# Substitutions in a minibinder against a DUF1273 family protein

The target was a DUF1273 family protein from Hyphomicrobiales, or possibly one domain of it.

Target sequence: MSASLLFTGHMIDKPGRTTPRFPPELAQAGRKRIRAAISSYLKSGPESPVLGFASGARGGDILFHEECRAAGIATVIVLPFAPETFIRSSVELTGSDTGNWKRRFRRLWRSTPESMREVMDLPQDKEAYELCNQRLVARARAHGKVHLIALWDGKGGDGPGGTADMVANAGGTRDIFSPQSLKKRP

Starting binder sequence: DDDDDDDDEEDFLEDFADEIKFKAKQLENLIRHHRRHGGGENPEEFFEELLKFIAESIESLRQFLKDFLQ

This is the structural model for those sequences.
Amino acid sequence: MSASLLFTGHMIDKPGRTTPRFPPELAQAGRKRIRAAISSYLKSGPESPVLGFASGARGGDILFHEECRAAGIATVIVLPFAPETFIRSSVELTGSDTGNWKRRFRRLWRSTPESMREVMDLPQDKEAYELCNQRLVARARAHGKVHLIALWDGKGGDGPGGTADMVANAGGTRDIFSPQSLKKRP
Amino acid sequence: DDDDDDDDEEDFLEDFADEIKFKAKQLENLIRHHRRHGGGENPEEFFEELLKFIAESIESLRQFLKDFLQ
């Protein structure tokens, strides 16, 4: 039986966000924590082949794909709509973009075989992101036993396809941590 | 502005090196999995799997280069 490594998580905050969710300065700590989550998962001895599943948003998604590749895990990318539209809405940052998220997304997209890339061609609205999450869960469950890694503050997303819904319906094991947990302890 | 062309090639070379590392890591994982699951029970199937993976990986790397040249 195959194994699925499913990811969901916060995007890096836009400049000027009133209440931070995933500030840019936590990106490297987020990468390290995702790397540790993947390493721990692999030590548990999942069935081969292991495939990763995530969308392509700046922050958690891109970090997950990058760390999977570093571990030799191929990944599936699912986008709710066309890549150039997705880049504008969910990848690039205006102002000081120290993460080079647009370049990193394009690298991942180019490096992913067409058979492992999916564009859902949905209208650009809130429902599209939720339907994309539902698609990711469905594909992960169809491939094998699911392990969910979530970079999530525990708030919101209770409706169909939201983050809380994904956590409830992924159907396997989980490793959930918040952006707040990435800060160094005193 | 002439530095932009050098930056594009350097970015590509970094991307290509990373792709090579990815394929190498996948190969290591494949071998490790075989060794964990009773290596030697069906060696011909495993070596055919290796040959297929190598062929697919070479084609993937060739396509990566072709996409940059276009």
């Amino acid at each position: 039986m195959s194994a699925s490594l499913l990811f969901t998580g916060h995007m890096i905050d836009k400049p000027g966000r009133t209440t931070p969710r995933f500030p840019p300065e936590l990106a490297q700590a987020g990468r390290k924590r995702i790397r540790a989550a993947i390493s721990s998962y692999l030590k548990s001895g999942p069935e081969s082949p292991v495939l990763g599943f995530a969308s392509g948003a700046r922050g958690g998604d891109i970090l997950f794909h990058e760390e999977c590749r570093a571990a030799g895990i191929a990944t599936v990318i699912v986008l709710p709509f066309a890549p150039e539209t997705f880049i504008r809405s969910s990848v690039e940052l205006t102002g000081s973009d120290t993460g080079n998220w647009k370049r990193r997304f394009r690298r991942l997209w180019r490096s992913t075989p067409e058979s492992m890339r999916e564009v859902m061609d949905l209208p650009q609205d809130k429902e599209a992101y939720e339907l994309c999450n539902q698609r990711l869960v469905a594909r992960a469950r169809a491939h094998g036993k699911v392990h969910l890694i979530a970079l999530w503050d525990g708030k919101g997303g209770d409706g169909p396809g939201g983050t809380a819904d994904m956590v409830a319906n992924a159907g396997g094991t989980r490793d959930i941590f918040s952006p707040q947990s990435l800060k160094k302890r005193p | 502005d002439d530095d932009d062309d050098d930056d594009d090639e350097e970015d590509f070379l970094e991307d290509f090196a990373d792709e090579i590392k990815f394929k190498a890591k996948q190969l290591e994982n494949l071998i490790r999995h075989h060794r964990r699951h009773g290596g030697g029970e069906n060696p011909e199937e495993f070596f055919e799997e290796l040959l297929k993976f190598i062929a697919e990986s070479i084609e993937s790397l060739r396509q990566f280069l072709k996409d940059f040249l276009q």

All structures and outcomes below are computed predictions, and none has been checked by experiment.

## D15N+R36Y

D15N+R36Y in the binder weakened predicted binding relative to the starting design, which remained the reference (the best design so far). D15, on the binder's first helix, had packed against target R107 and formed salt bridges with R107 and R110. N15 kept the packing and hydrogen-bonded to R107, but a neutral amide cannot form salt bridges. R36 had only grazed target L42 and G45, and Y36 found no lasting partner. Losing a negative charge beside the arginines was the likelier cause, although it was not tested alone.

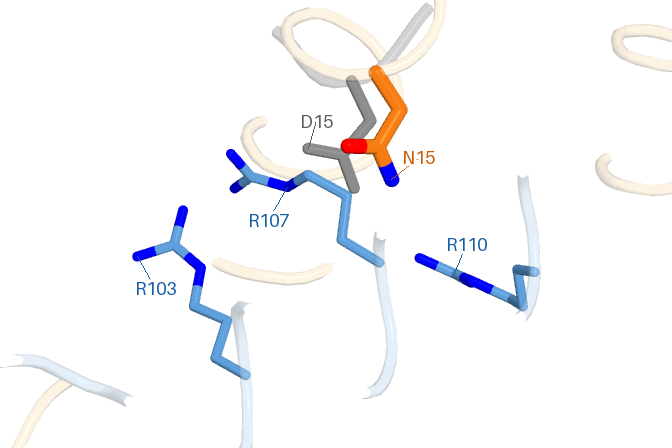
D15N near target R103, R107 and R110, with the old side chain in gray, the new one in orange and target residues in blue. Only one of the repeated predictions is pictured each time, with dashes for its possible hydrogen bonds; the text follows the consensus of the predictions, so the two can differ.

## D15E+F22D

The D15E+F22D pair severely compromised predicted affinity and was dropped. The variant could not be placed on the target with confidence, so its contacts were unknown. In the reference, F22 on the first helix had lain across target R69, G72, I73 and A74, at a helix end and the following loop. Aspartate is short and charged, a poor replacement for a broad nonpolar ring. Since D15E preserved its charge, suspicion fell mainly on F22D.

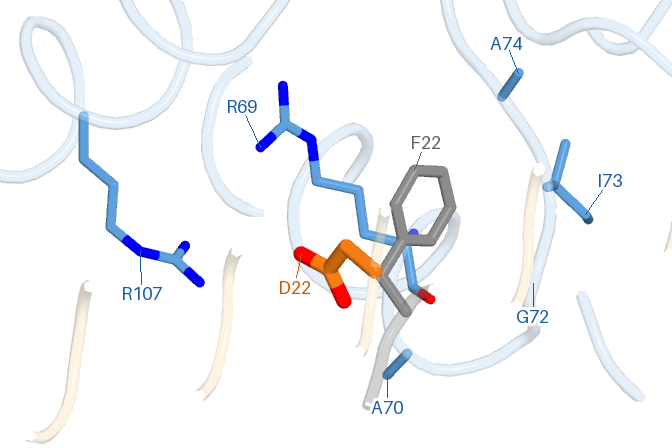
F22D with target R69, A70, G72, I73, A74 and R107.

## D15E+F64W

When D15E+F64W was introduced, predicted binding improved, and this variant became the reference. E15 still packed against target R107 and paired with R110, though the salt bridge to R107 was gone. On the binder's second helix, W64 rested on target S111, as F64 had. The larger indole may have covered that helical surface more fully, but the contacts showed no obvious gain and the substitutions could not be credited separately.

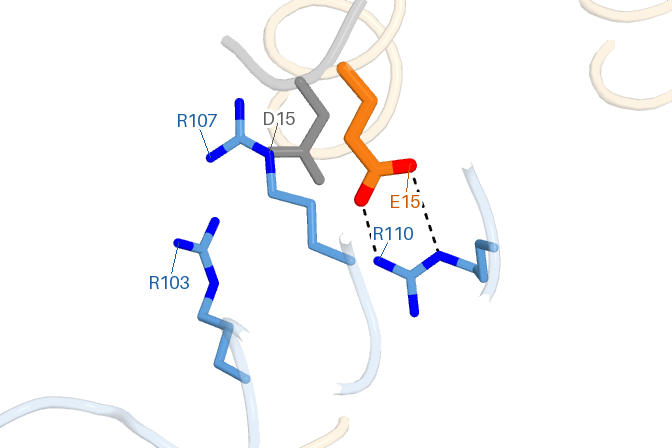
D15E beside target R103, R107 and R110.

## E19L

The takeaway for E19L was that modelled binding improved, so it was carried forward. E19, on the first helix, had formed a salt bridge with target R69, whereas L19 packed against S111. The second helix also engaged more closely: binder W64 and F68 now packed on target R110, and binder D67 paired with target R117. An exposed salt bridge competes with water and can be worth little. Here, a nonpolar side chain that apparently helped both helices settle against the target was worth more.

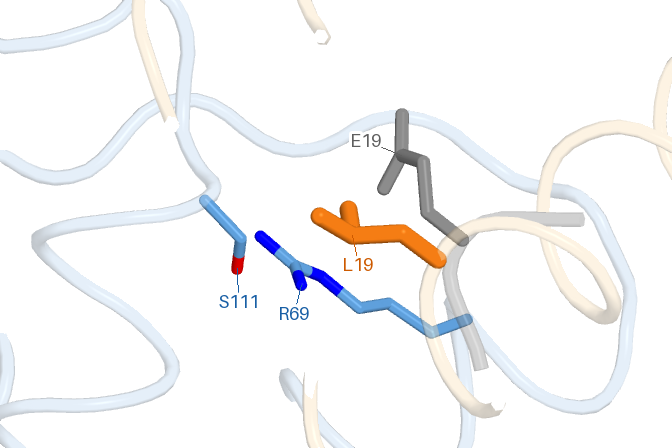
E19L with target R69 and S111.

## L30M+W64F

The L30M+W64F variant was predicted to bind much worse and was set aside. Binder position 30 had no persistent target contact as either leucine or methionine. W64 had packed on target R110 and S111, but F64 held neither, and the D67 salt bridge and F68 packing disappeared too. This suggested that the larger ring supported the second helix's whole contact patch, although L30M could have contributed indirectly.

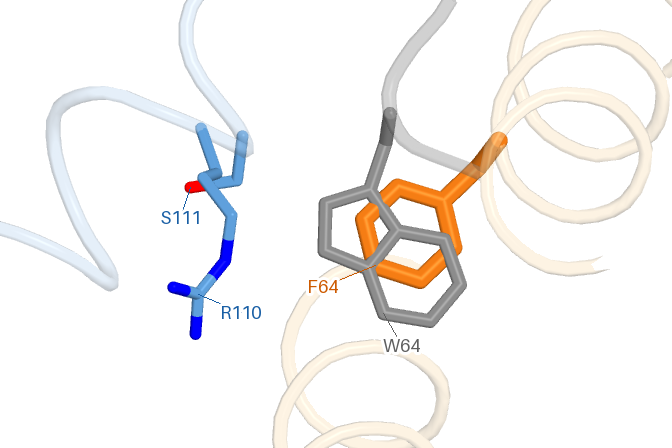
W64F next to target R110 and S111.

## L19I+F22R

L19I+F22R in the binder greatly weakened predicted binding, and the reference stood. No reliable bound arrangement emerged. Isoleucine branches closer to the backbone than leucine and may have fitted differently against target S111. Arginine replaced the ring at binder position 22 with a positive charge near target R69. The second change looked more disruptive, but their effects were not separated.

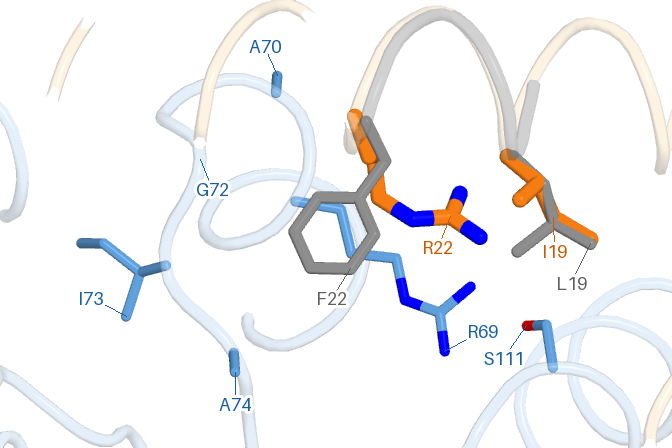
L19I+F22R laid onto the earlier design's pose, with target R69, G72, I73, A74 and S111.

## N29Q+Q63E

The N29Q+Q63E pair sharply reduced computed affinity and was not kept. On the first helix, Q29 retained the hydrogen bond that N29 had made to the backbone of target A71 and added packing on G72. On the second, Q63 had packed against target loop residue E114 and hydrogen-bonded to its backbone. E63 kept that bond but brought a negative charge close to the E114 carboxylate. Repulsion was a plausible explanation: an acid that suits the target's arginines need not suit the neighbouring loop.

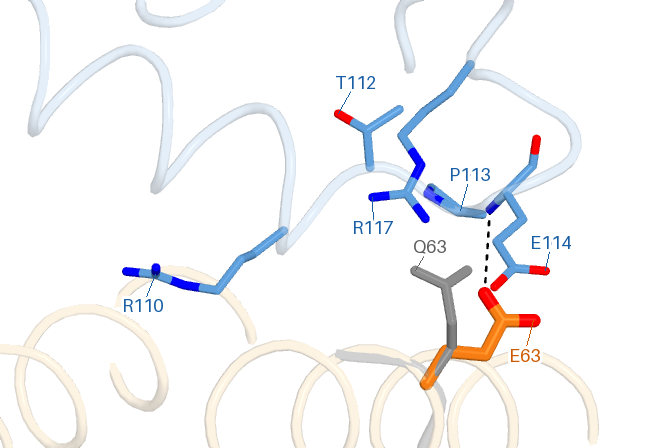
Q63E with target R110, T112, P113, E114 and R117.

## E15D+P43L

With E15D+P43L introduced, predicted binding stayed about the same, and the reference was retained. D15 still packed on target R107, but formed salt bridges with R103 and R107 in place of R110. Binder D11 gained packing on R103. Position 43, on the second helix, made no sustained target contact before or after. Either acid seemed acceptable at position 15, which hinted that F64W had supplied the earlier gain from D15E+F64W.

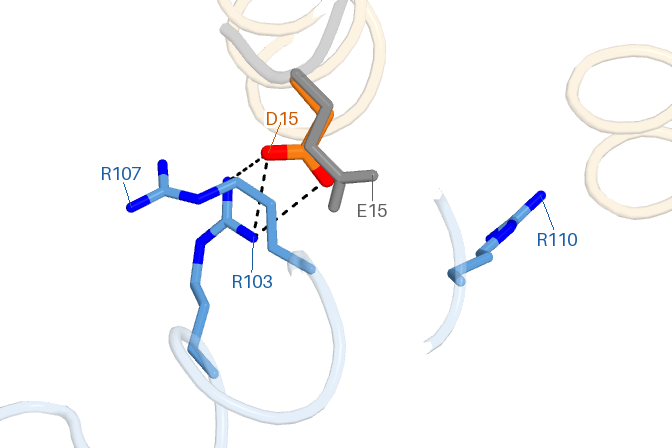
E15D among target R103, R107 and R110.

## F22M

For F22M, the result was a steep deterioration in predicted binding, so F22 stayed. Binder M22 reached target R69 and A74 but lost G72 and I73, and new packing between binder E14 and target R107 did not compensate. As a lone substitution, this showed that nonpolar character was not enough. Glycine leaves the loop backbone exposed, and a flat, rigid ring probably covered it better than a flexible chain could.

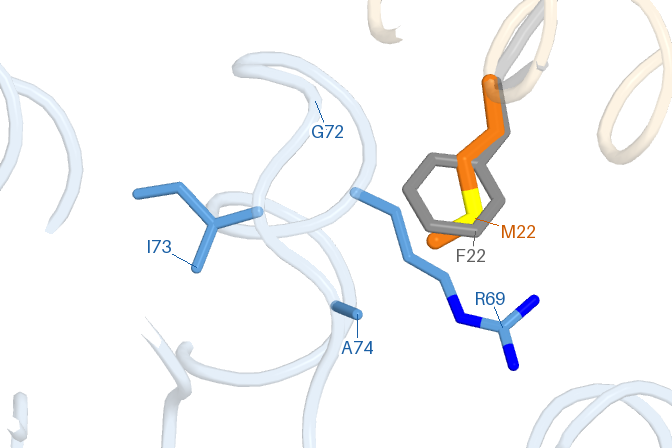
F22M against target R69, G72, I73 and A74.

## H33A+W64E

The H33A+W64E variant was expected to bind far worse and was discarded. Its position on the target was too uncertain for contacts to be read. Alanine removed the ring with which H33, on the first helix, had touched target loop residue S48. Glutamate removed the indole that had packed on R110 and S111. Although an acid might have paired with R110, the result was consistent with a need for aromatic bulk at binder position 64. The share due to H33A remained unknown.

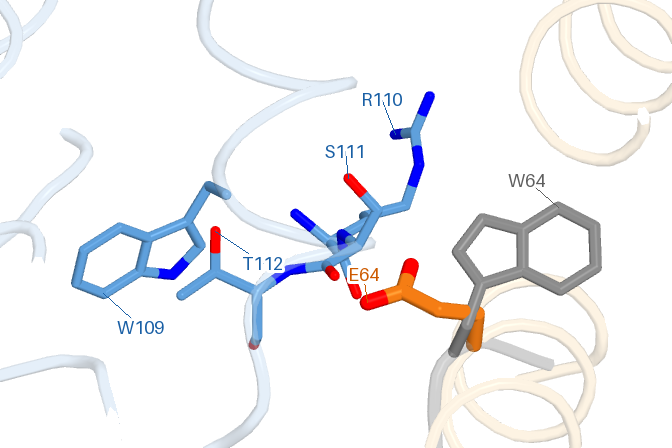
W64E laid onto the earlier design's pose, with target W109, R110, S111 and T112.

## F22H+F68L

F22H+F68L in the binder substantially weakened modelled binding and was not adopted. H22 packed on target R69 and G72 and hydrogen-bonded to the R69 backbone, but no longer reached I73 or A74. Binder N29 gained a hydrogen bond to the G72 backbone. On the second helix, L68 still packed on R110, as F68 had. The added hydrogen bonds apparently could not replace the coverage lost with a smaller, more polar ring, though F68L may also have carried a cost.

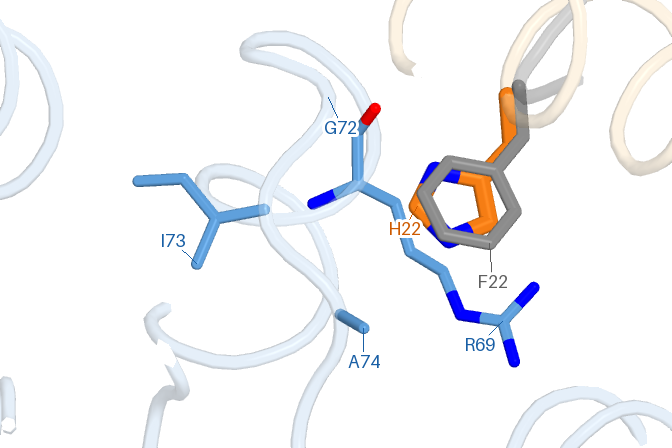
F22H with target R69, G72, I73 and A74.

## E15R

The E15R substitution cut predicted affinity drastically, leaving the reference unchanged. No dependable model of the complex was obtained. Binder E15 had packed against target R107 and formed a salt bridge with R110. Reversing its charge presumably turned attraction into repulsion. This fitted the pattern at position 15, where both acids were tolerated and the variant with a neutral amide had fared worse.

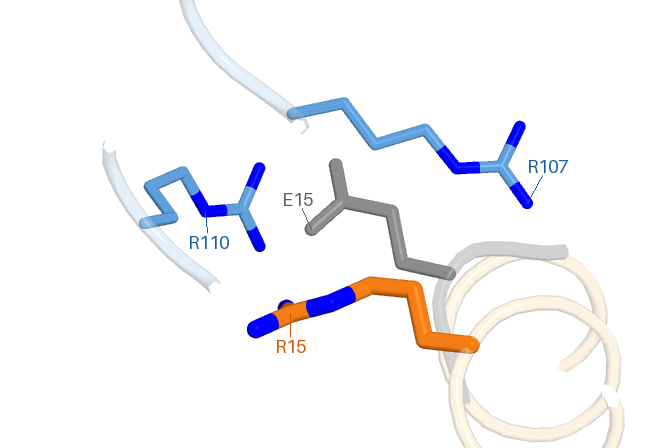
E15R beside target R107 and R110.

## D11E+S60N

On introduction of D11E+S60N, predicted binding improved greatly, and the variant became the reference. D11, on the first helix, had paired with target R103, while the longer E11 reached both R103 and R107. S60, on the second helix, had only brushed target S111 and P113. N60 hydrogen-bonded to the S111 backbone and packed on P113, and binder Q63 gained a hydrogen bond to the R110 backbone. An amide suits the end of a target helix, where backbone carbonyls often lack partners. Either substitution, or both, could have driven the gain.

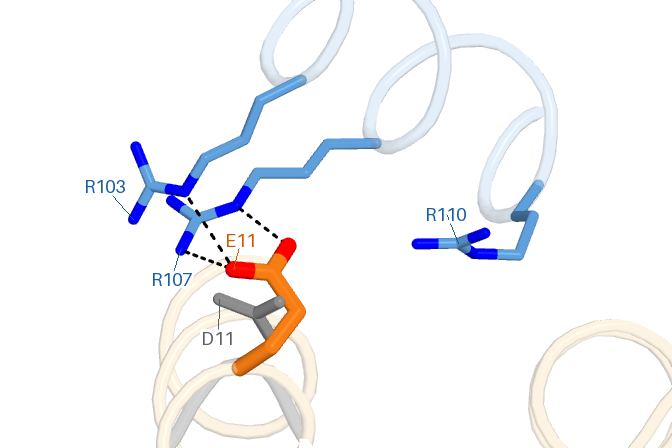
D11E with target R103, R107 and R110.

## K25M+N60M

The finding for K25M+N60M was that computed binding deteriorated greatly, and both substitutions were dropped. M25, on the first helix, packed on target A71 and G72 just as K25 had. M60 kept the packing on P113, but its side chain could not donate a hydrogen bond. The bond to the S111 backbone was lost, along with that from binder Q63 to target R110. This pointed to the amide at position 60, without excluding a role for the charge of K25.

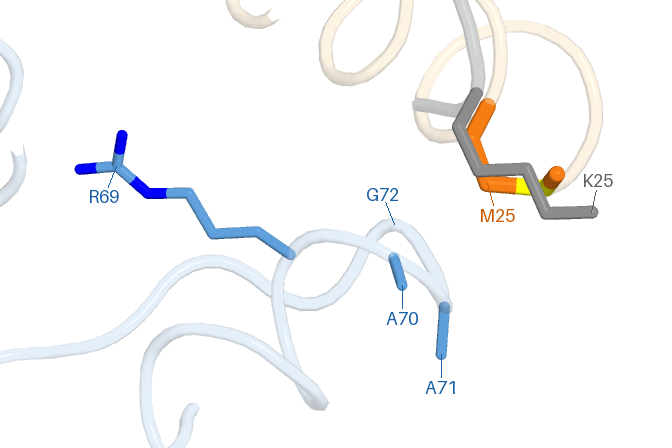
K25M near target R69, A70, A71 and G72.

## E14Q+F22M

The E14Q+F22M variant was predicted to bind much more weakly and was not retained. E14, on the first helix, had formed salt bridges with target R103 and R107, whereas neutral Q14 only skimmed R107. M22 packed on R69 alone, although binder N29 gained a hydrogen bond to the backbone of target G72. F22M had already been very costly by itself, so any additional penalty from E14Q could not be established.

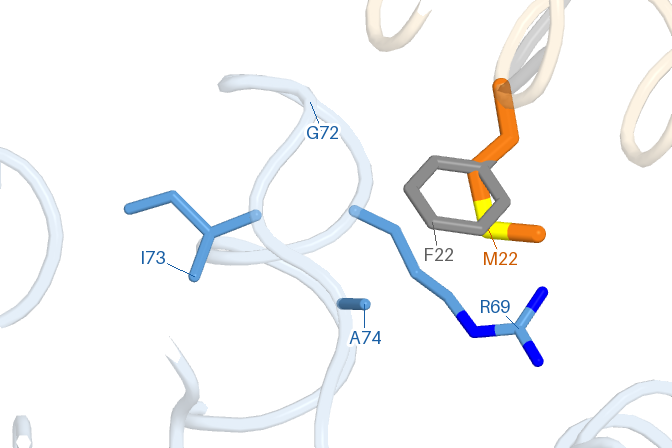
F22M with target R69, G72, I73 and A74.

## Final design and the target's preferences

The best design overall carried D11E+D15E+E19L+S60N+F64W. It was predicted to bind far better than the starting design, with a confidently modelled interface.

Final binder sequence: DDDDDDDDEEEFLEEFADLIKFKAKQLENLIRHHRRHGGGENPEEFFEELLKFIAESIENLRQWLKDFLQ

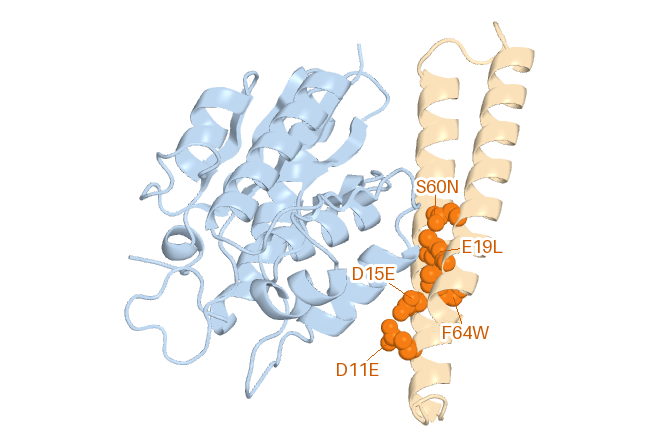
The final complex, with the target in pale blue, the binder in pale orange and side chains that differ from the start as orange spheres.

The predictions favored acids on the binder's first helix, where E11, E14, E15 and D18 faced target R103, R107 and R110. The evidence was firmest at position 15, which accepted aspartate or glutamate. They also favored F22 across target R69 and G72 to A74, leucine at position 19 against S111, and tryptophan at position 64 against R110 and S111.

Neutral amides appeared to suit the exposed target backbone, with N60 bonding to S111 and Q63 to R110 and E114. Binder K25, Q26, N29, H33, D67 and F68 completed the interface, but their individual importance was not isolated.

The predictions argued most directly against a positive charge at position 15 and against replacing F22, even with methionine. From paired substitutions, and so less certainly, they also discouraged shrinking W64, removing the hydrogen-bond donor at position 60, and placing an acid at position 63 beside target E114.